A nanobody against an AsnC/Lrp ligand binding domain

A tyrosine sits beside a proline in a loop just past a helix, the landmark of this site on a Pseudomonadota protein containing an AsnC/Lrp transcription regulator ligand binding domain. The binder is a 121-residue nanobody. All structures and binding effects described here come from a computer model, and none is measured.

Target sequence: MAFVEVRLSDTRESALRDFNEAARGIPEIEECHLIAGGFDYLLKVRTPGISSYRRVLAESISSLPYVASTSTYVAMEAVKELGP

Starting nanobody: DVQLQESGGGSVQAGGSLTLSCTASGLTSNDYKLGWYRQAPGKERELIATINSLGYAWYKDSVQGRFIITRDNTGDNTKSTVTLQMNRLKPEDTAVYYCNTVNTRTREHTWGQGTRVTVSS

Structure prediction before any mutation:
């Protein structure tokens, strides 16, 4: 499981709509939140393993419309999560 | 300074094909995302295709399946050529097409001069 900060090159309303629509089409993205802060979106991404994650980042997330850069935080251990 | 040189526009009959080309020079790294926007008369400029530094592309729904974006970088990453192959063109594709780069570190855009594409019915 990983958390991805996304920074867009364009934050016009139409750009946000295009990003939102494209992000909804990526099944590995479990959560996508528009952030008020130093970056634009926070994604929660779940894949079967690290090699799958690298592929999803390179192919799907980095190619999303208006994405300028991403920063990834890989969970080493789930210390506390919502229950089953 | 990033410089963009566009070519390939013109007039074509509906159903025809055109290829747009854009060479970006003065790149300082491989961090640039490349893309194509278009603006039809009276409409907002829209992103229609983008390609990341690894060659993975996104297309707006209105062009998906008809347009193909490709990218060729020089080995030292000071130049990139981005190409938009436009197939099965429709009159609604008539617009000025702009090549665009985005510096992924600064998020600053550089724009081409614009290339007119006219599709006659």

Numbering runs sequentially along each chain and follows no antibody scheme. In the starting complex, the nanobody's framework residues Tyr37 and Leu47 rest against the target's Tyr66, and its Glu44 and Lys60 form salt bridges with the target's Arg12 and Asp18. The variable loops, CDR1 to CDR3, meet the neighboring helix, loops and strands.

Every substitution is in the nanobody. Each mutant is compared with the parent sequence, meaning the best design so far, which changes only when a mutant beats it.

What does T104I, in CDR3, do to predicted binding?

Result: The mutant scores below the parent sequence. Thr104 only grazes the target's strand residues Ala68 and Ser69, and the model cannot place Ile104 reliably. Isoleucine trades a hydroxyl for more hydrocarbon, but such faint contacts do not explain the loss.

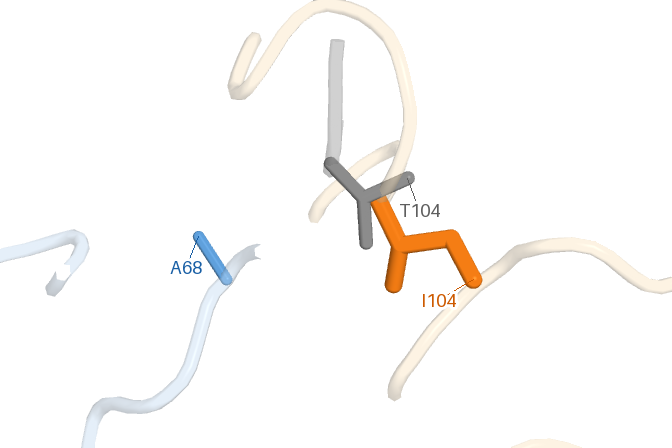
T104I near the target's Ala68, with the old side chain gray, the new one orange and target residues blue. Only one of the repeated predictions is pictured each time, with dashes for its possible hydrogen bonds; a bond that most other predictions lack is treated as absent in the text.

How does Y56P, in CDR2, fare?

Result: It is predicted to bind more weakly. Tyr56 lies against Ala58 and Glu59 on the target's helix, whereas Pro56 reaches only Glu59. Proline probably covers too little of the helix, and it may also constrain the loop.

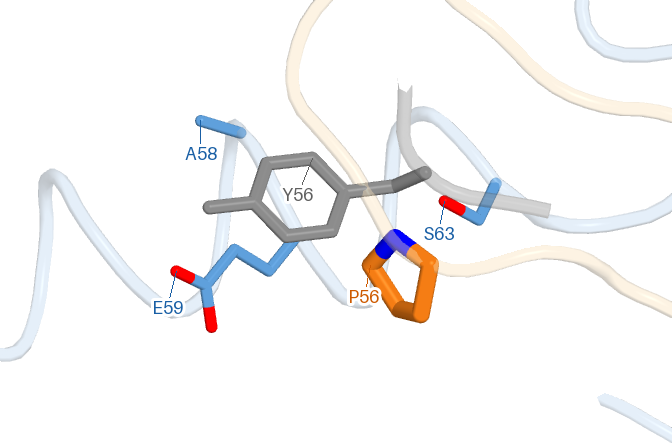
Y56P with the target's Ala58, Glu59 and Ser63.

What follows from W58L, also in CDR2?

Result: By the model, this mutant is far less likely to bind. Trp58 packs against the target's Pro65, while Leu58 has no dependable position. Aromatic faces pair well with proline rings, so the broad indole may supply a surface that leucine cannot.

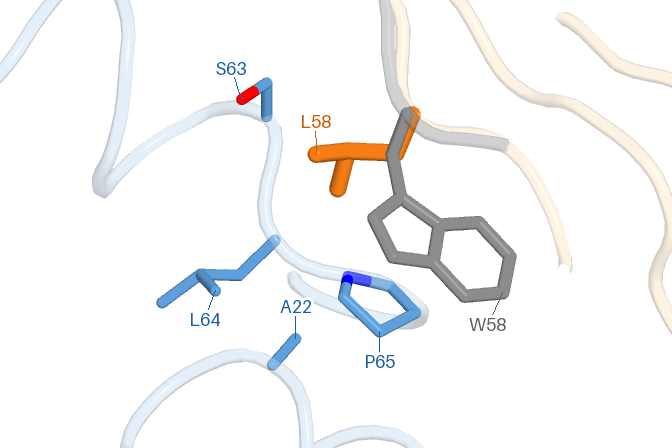
W58L, laid onto the parent's pose, with the target's Ala22, Ser63, Leu64 and Pro65.

What is the effect of V102Y in CDR3?

Result: Predicted binding is about the same, and the parent sequence stays. Val102 just brushes the target's Ser9 and Ala68. The larger Tyr102 packs against both, but the nanobody's Arg107 loses its own contact with Ala68, so gain and loss may cancel.

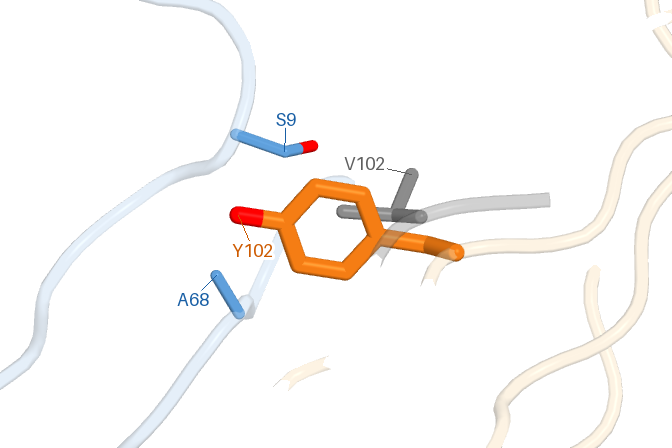
V102Y beside the target's Ser9 and Ala68.

How does Y56E, in CDR2, compare with the parent sequence?

Result: It is predicted to diminish binding. Tyrosine's packing on the target's Ala58 and Glu59 gives way to an uncertain placement. Losing the ring is a plausible cause, and an acid close to Glu59 could add repulsion.

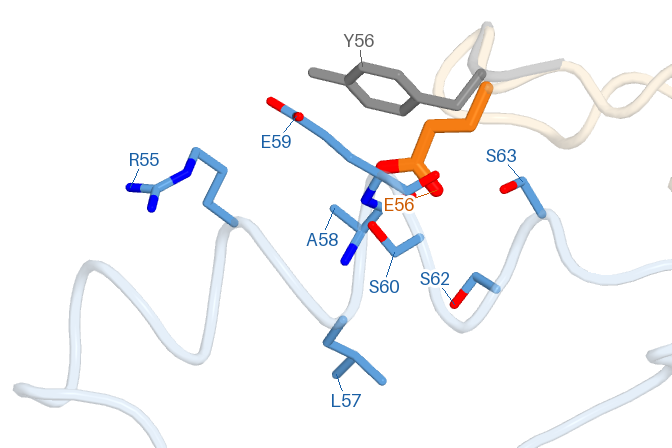
Y56E, laid onto the parent's pose, with target residues including Ala58, Glu59 and Ser63.

What happens with K33S in CDR1?

Result: The mutant scores far below the parent sequence. Lys33 hydrogen-bonds to the backbone of the target's Ser62, Leu64 and Val67, where the helix runs into the loop. Carbonyl oxygens at a helix end suit a positively charged amine. Ser33, which the model cannot position with confidence, presumably lacks both the reach and the charge.

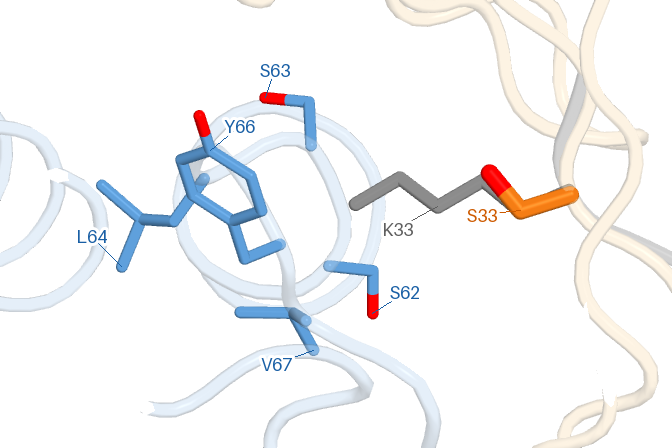
K33S, laid onto the parent's pose, with target residues including Ser62, Leu64 and Val67.

What does N52I/R107K, spanning CDR2 and CDR3, do?

Result: Much weaker binding is predicted. Asn52 hydrogen-bonds to the backbone of the target's Ala58, and Arg107 lies against Ala68. Neither replacement is reliably placed. Isoleucine's side chain cannot hydrogen-bond, and lysine keeps the charge without arginine's flat guanidinium group, so either could be responsible.

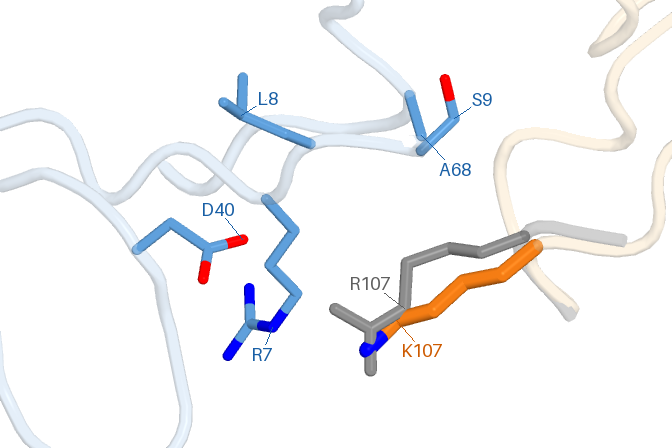
R107K, laid onto the parent's pose, with the target's Arg7, Leu8, Ser9, Asp40 and Ala68.

And Y56H/T104V, in the same loops?

Result: The model finds this mutant less likely to bind. Histidine offers a smaller ring to the target's Ala58 and Glu59, while valine removes the hydroxyl near Ala68 and Ser69. Their new contacts are uncertain. Both positions have already lost ground with single substitutions, and the effects cannot be separated here.

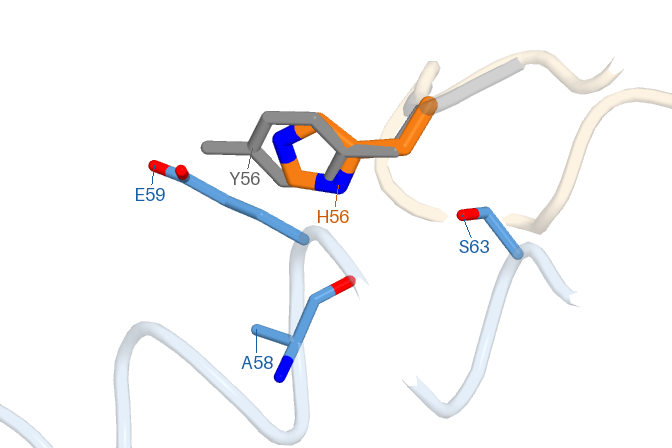
Y56H with the target's Ala58, Glu59 and Ser63.

How does K33V/N52D, in CDR1 and CDR2, fare?

Result: It is predicted to diminish binding sharply. Neither new residue has a trustworthy pose. Valine cannot reproduce lysine's bonds to the target's Ser62, Leu64 and Val67, and aspartate lacks the amide donor that asparagine offers Ala58. Given K33S, losing the lysine might suffice, though Asp52 may contribute.

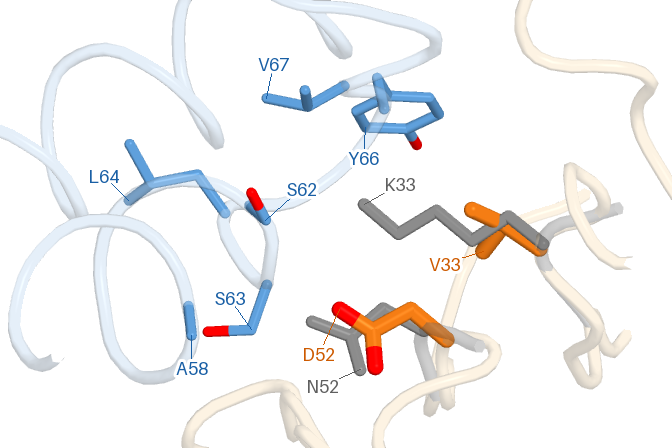
K33V/N52D, laid onto the parent's pose, with target residues including Ala58, Ser62, Leu64 and Val67.

What comes of A57T/W58Y, at adjacent CDR2 positions?

Result: This mutant scores well below the parent sequence, a large drop. Ala57 hardly meets the target's Ser63, Trp58 covers Pro65, and their replacements are poorly defined in the model. Together with W58L, this suggests that tryptophan's size matters, although the threonine's share is unknown.

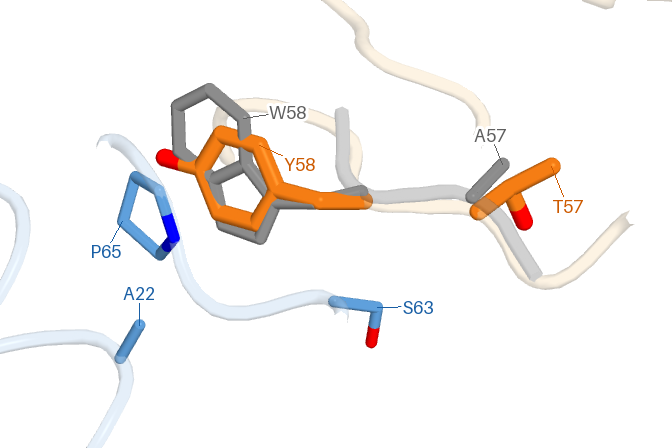
A57T/W58Y with the target's Ala22, Ser63 and Pro65.

What does R107F do in CDR3?

Result: By the model, binding becomes much less likely. Arg107 packs against the target's Ala68, but Phe107 finds no reliable placement. With the target's Asp40 and the backbone of Leu8 nearby, a flat side chain may also need arginine's charge and hydrogen-bond donors.

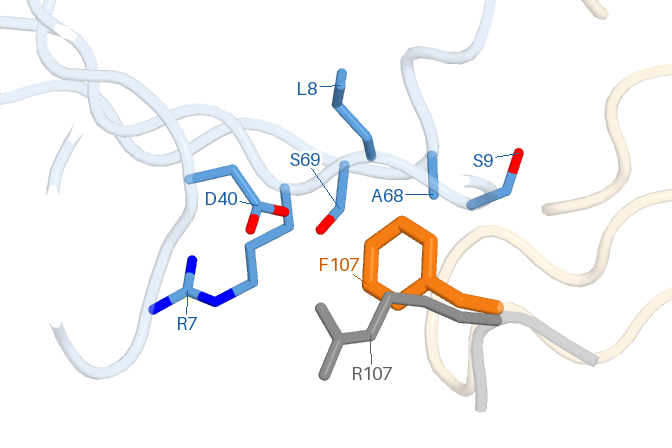
R107F, laid onto the parent's pose, with target residues including Arg7, Leu8, Asp40 and Ala68.

How does K33T/Y56R, in CDR1 and CDR2, compare?

Result: It is predicted to bind far more weakly, with both new side chains uncertain in position. Arg56 could in principle pair with the target's Glu59, but it gives up tyrosine's packing. Thr33 is probably too short for lysine's backbone bonds, and the outcome resembles the other replacements of Lys33.

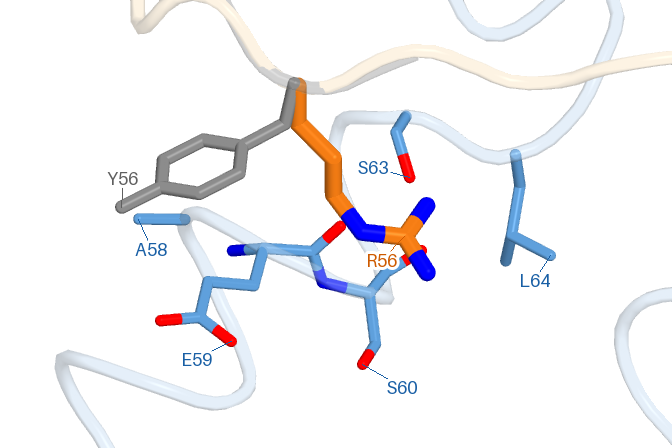
Y56R, laid onto the parent's pose, with target residues including Ala58, Glu59 and Ser63.

What is the effect of T50I/Y56F, both in CDR2?

Result: Predicted binding falls steeply. Thr50 skims the target's Ser63 and Tyr56 lies on Ala58 and Glu59, while the model leaves their replacements unresolved. Each substitution removes a hydroxyl beside a fairly polar stretch of helix, which may be costly, but neither is isolated.

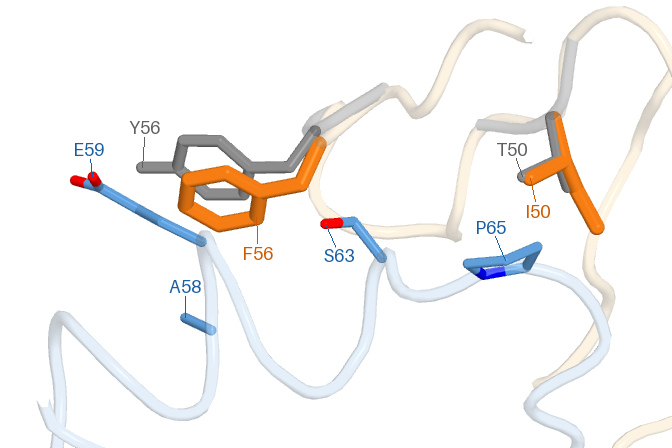
T50I/Y56F, laid onto the parent's pose, with the target's Ala58, Glu59, Ser63 and Pro65.

What happens with V102S in CDR3?

Result: The mutant scores below the parent sequence. Valine's light touch on the target's Ser9 and Ala68 is replaced by no dependable contact. Since tyrosine is tolerated here, the position may need some nonpolar bulk, which serine lacks.

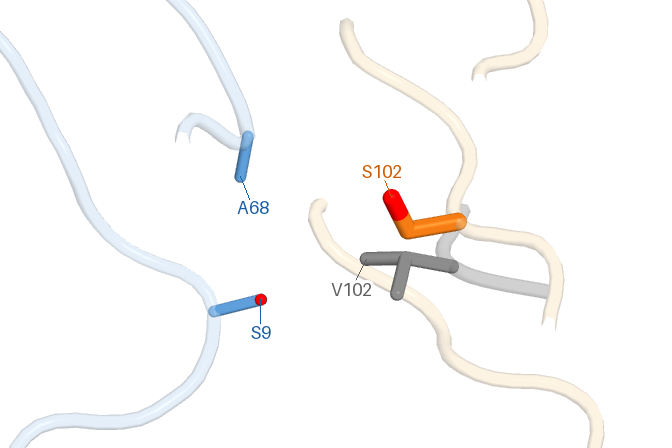
V102S beside the target's Ser9 and Ala68.

How does Y56R/R107H, in CDR2 and CDR3, fare?

Result: Weaker binding is predicted. The parent's tyrosine packs on the target's Ala58 and Glu59, and its arginine on Ala68, but the mutant's contacts at both places are unclear. Histidine is shorter than arginine and mostly neutral. Even with Lys33 present, Arg56 brings no net gain in this pairing.

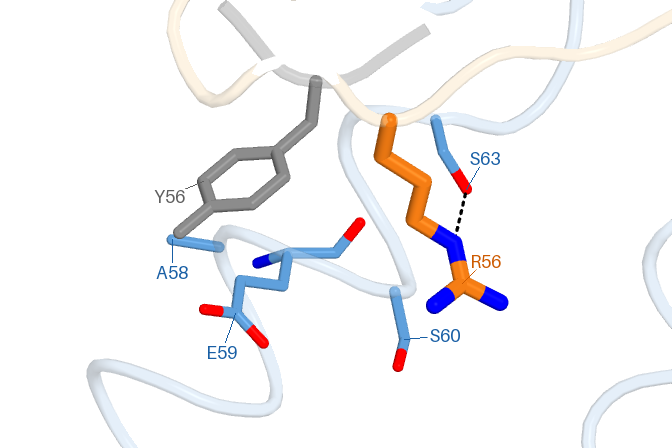
Y56R with the target's Ala58, Glu59, Ser60 and Ser63.

What does Y32K do in CDR1?

Result: It is predicted to boost binding, and this mutant becomes the parent sequence. Neither Tyr32 nor Lys32 keeps a steady contact with the target, so contacts do not explain the gain. An indirect effect on the loop carrying Lys33 is possible.

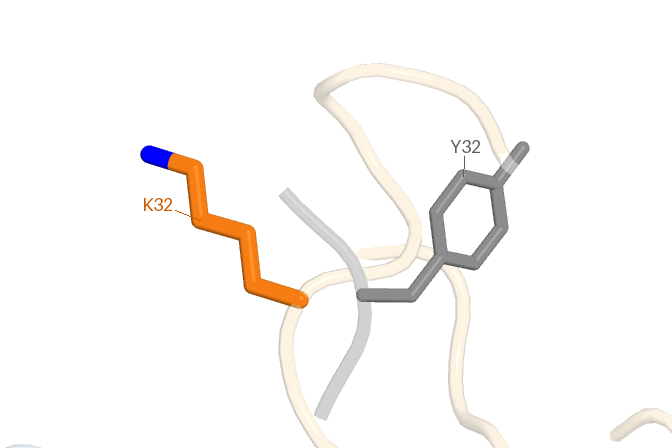
Y32K, with the earlier binder laid onto the new pose and no target residue close enough to draw.

What follows from T50N in CDR2?

Result: The mutant scores above the parent sequence and replaces it, carrying Y32K along. Where Thr50 only skims the target's Ser63, Asn50 hydrogen-bonds to that residue's backbone. The nanobody's Asn52 also gains a bond to Ser62, while its Arg107 loses one to the backbone of Leu8. The longer amide probably reaches a partner at the helix end that neither threonine nor isoleucine can engage.

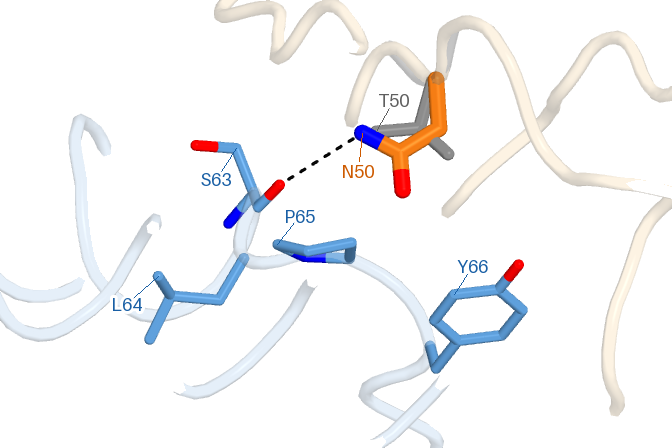
T50N with the target's Ser63, Leu64, Pro65 and Tyr66.

What is the effect of N52T/A57T, both in CDR2?

Result: This mutant is predicted to bind more tightly, and both substitutions are kept. Asn52 bonds to the target's Ser62 and the backbone of Ala58, whereas Thr52 bonds to Glu59 and packs against Ser62 and Ser63. Thr57, like alanine, only grazes Ser63. Packing also appears between the nanobody's Leu54, Tyr56 and Trp58 and the target's Glu59, Val56 and Asp18, respectively. CDR2 seems to fit more closely, but neither substitution can be credited alone. The presence of A57T here also strengthens the suspicion that W58Y causes the drop in A57T/W58Y.

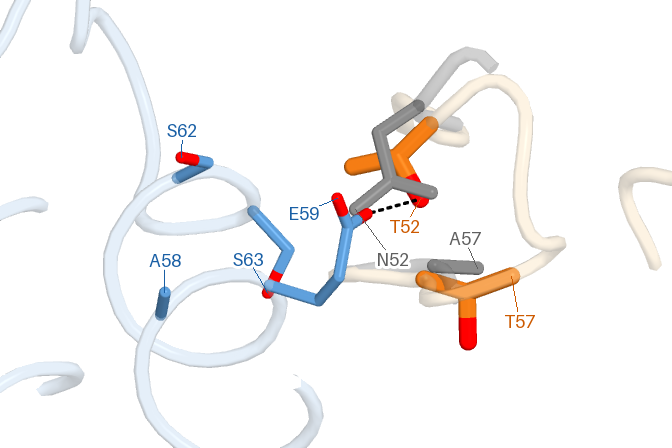
N52T/A57T with the target's Ala58, Glu59, Ser62 and Ser63.

The best design overall is Y32K/T50N/N52T/A57T. It scores far above the starting nanobody, and its interface is modelled with confidence.

Final sequence: DVQLQESGGGSVQAGGSLTLSCTASGLTSNDKKLGWYRQAPGKERELIANITSLGYTWYKDSVQGRFIITRDNTGDNTKSTVTLQMNRLKPEDTAVYYCNTVNTRTREHTWGQGTRVTVSS

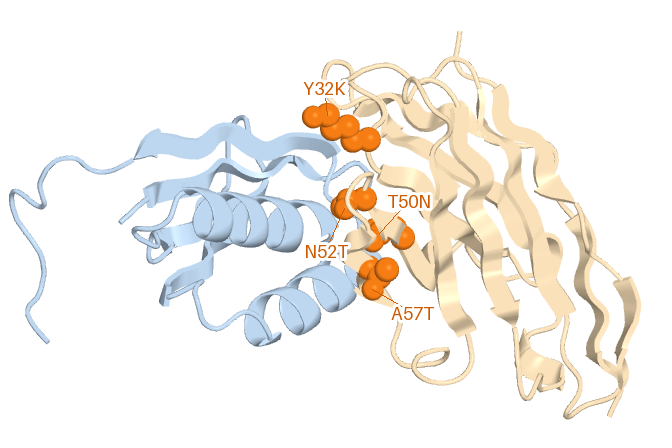
The whole final complex, with the target pale blue, the binder pale orange and side chains that differ from the start as orange spheres.

For this target, the predictions favor a binder that engages the helix end and the loop after it. Lys33 supplies a long, positive donor to the target's backbone at Ser62, Leu64 and Val67, and Asn50 adds an amide for the backbone of Ser63. Thr52, tested together with Thr57, offers a compact hydroxyl to Glu59. Large aromatics provide packing, with Trp58 on the target's Pro65 and Asp18, and Tyr56 on its Val56 and Glu59.

In CDR3, the predictions favor Arg107, which in the final model forms a salt bridge with the target's Asp40 and packs on Ala68 and Arg7, despite sharing the latter's charge. Position 102 accepts valine or tyrosine, while Thr104 and Lys32 are preferred for reasons the contacts leave open. The framework contacts with the target's Tyr66, Arg12 and Asp18 persist but are untested, as is the possible repulsion between the nanobody's Asp61 and the target's Glu21.

The model argues against shortening Lys33, shrinking Trp58, replacing Tyr56 or Arg107, and putting serine at 102. Every mutant that swaps a polar residue at 50, 52 or 104 for a purely nonpolar one also loses ground, though mostly alongside a second substitution.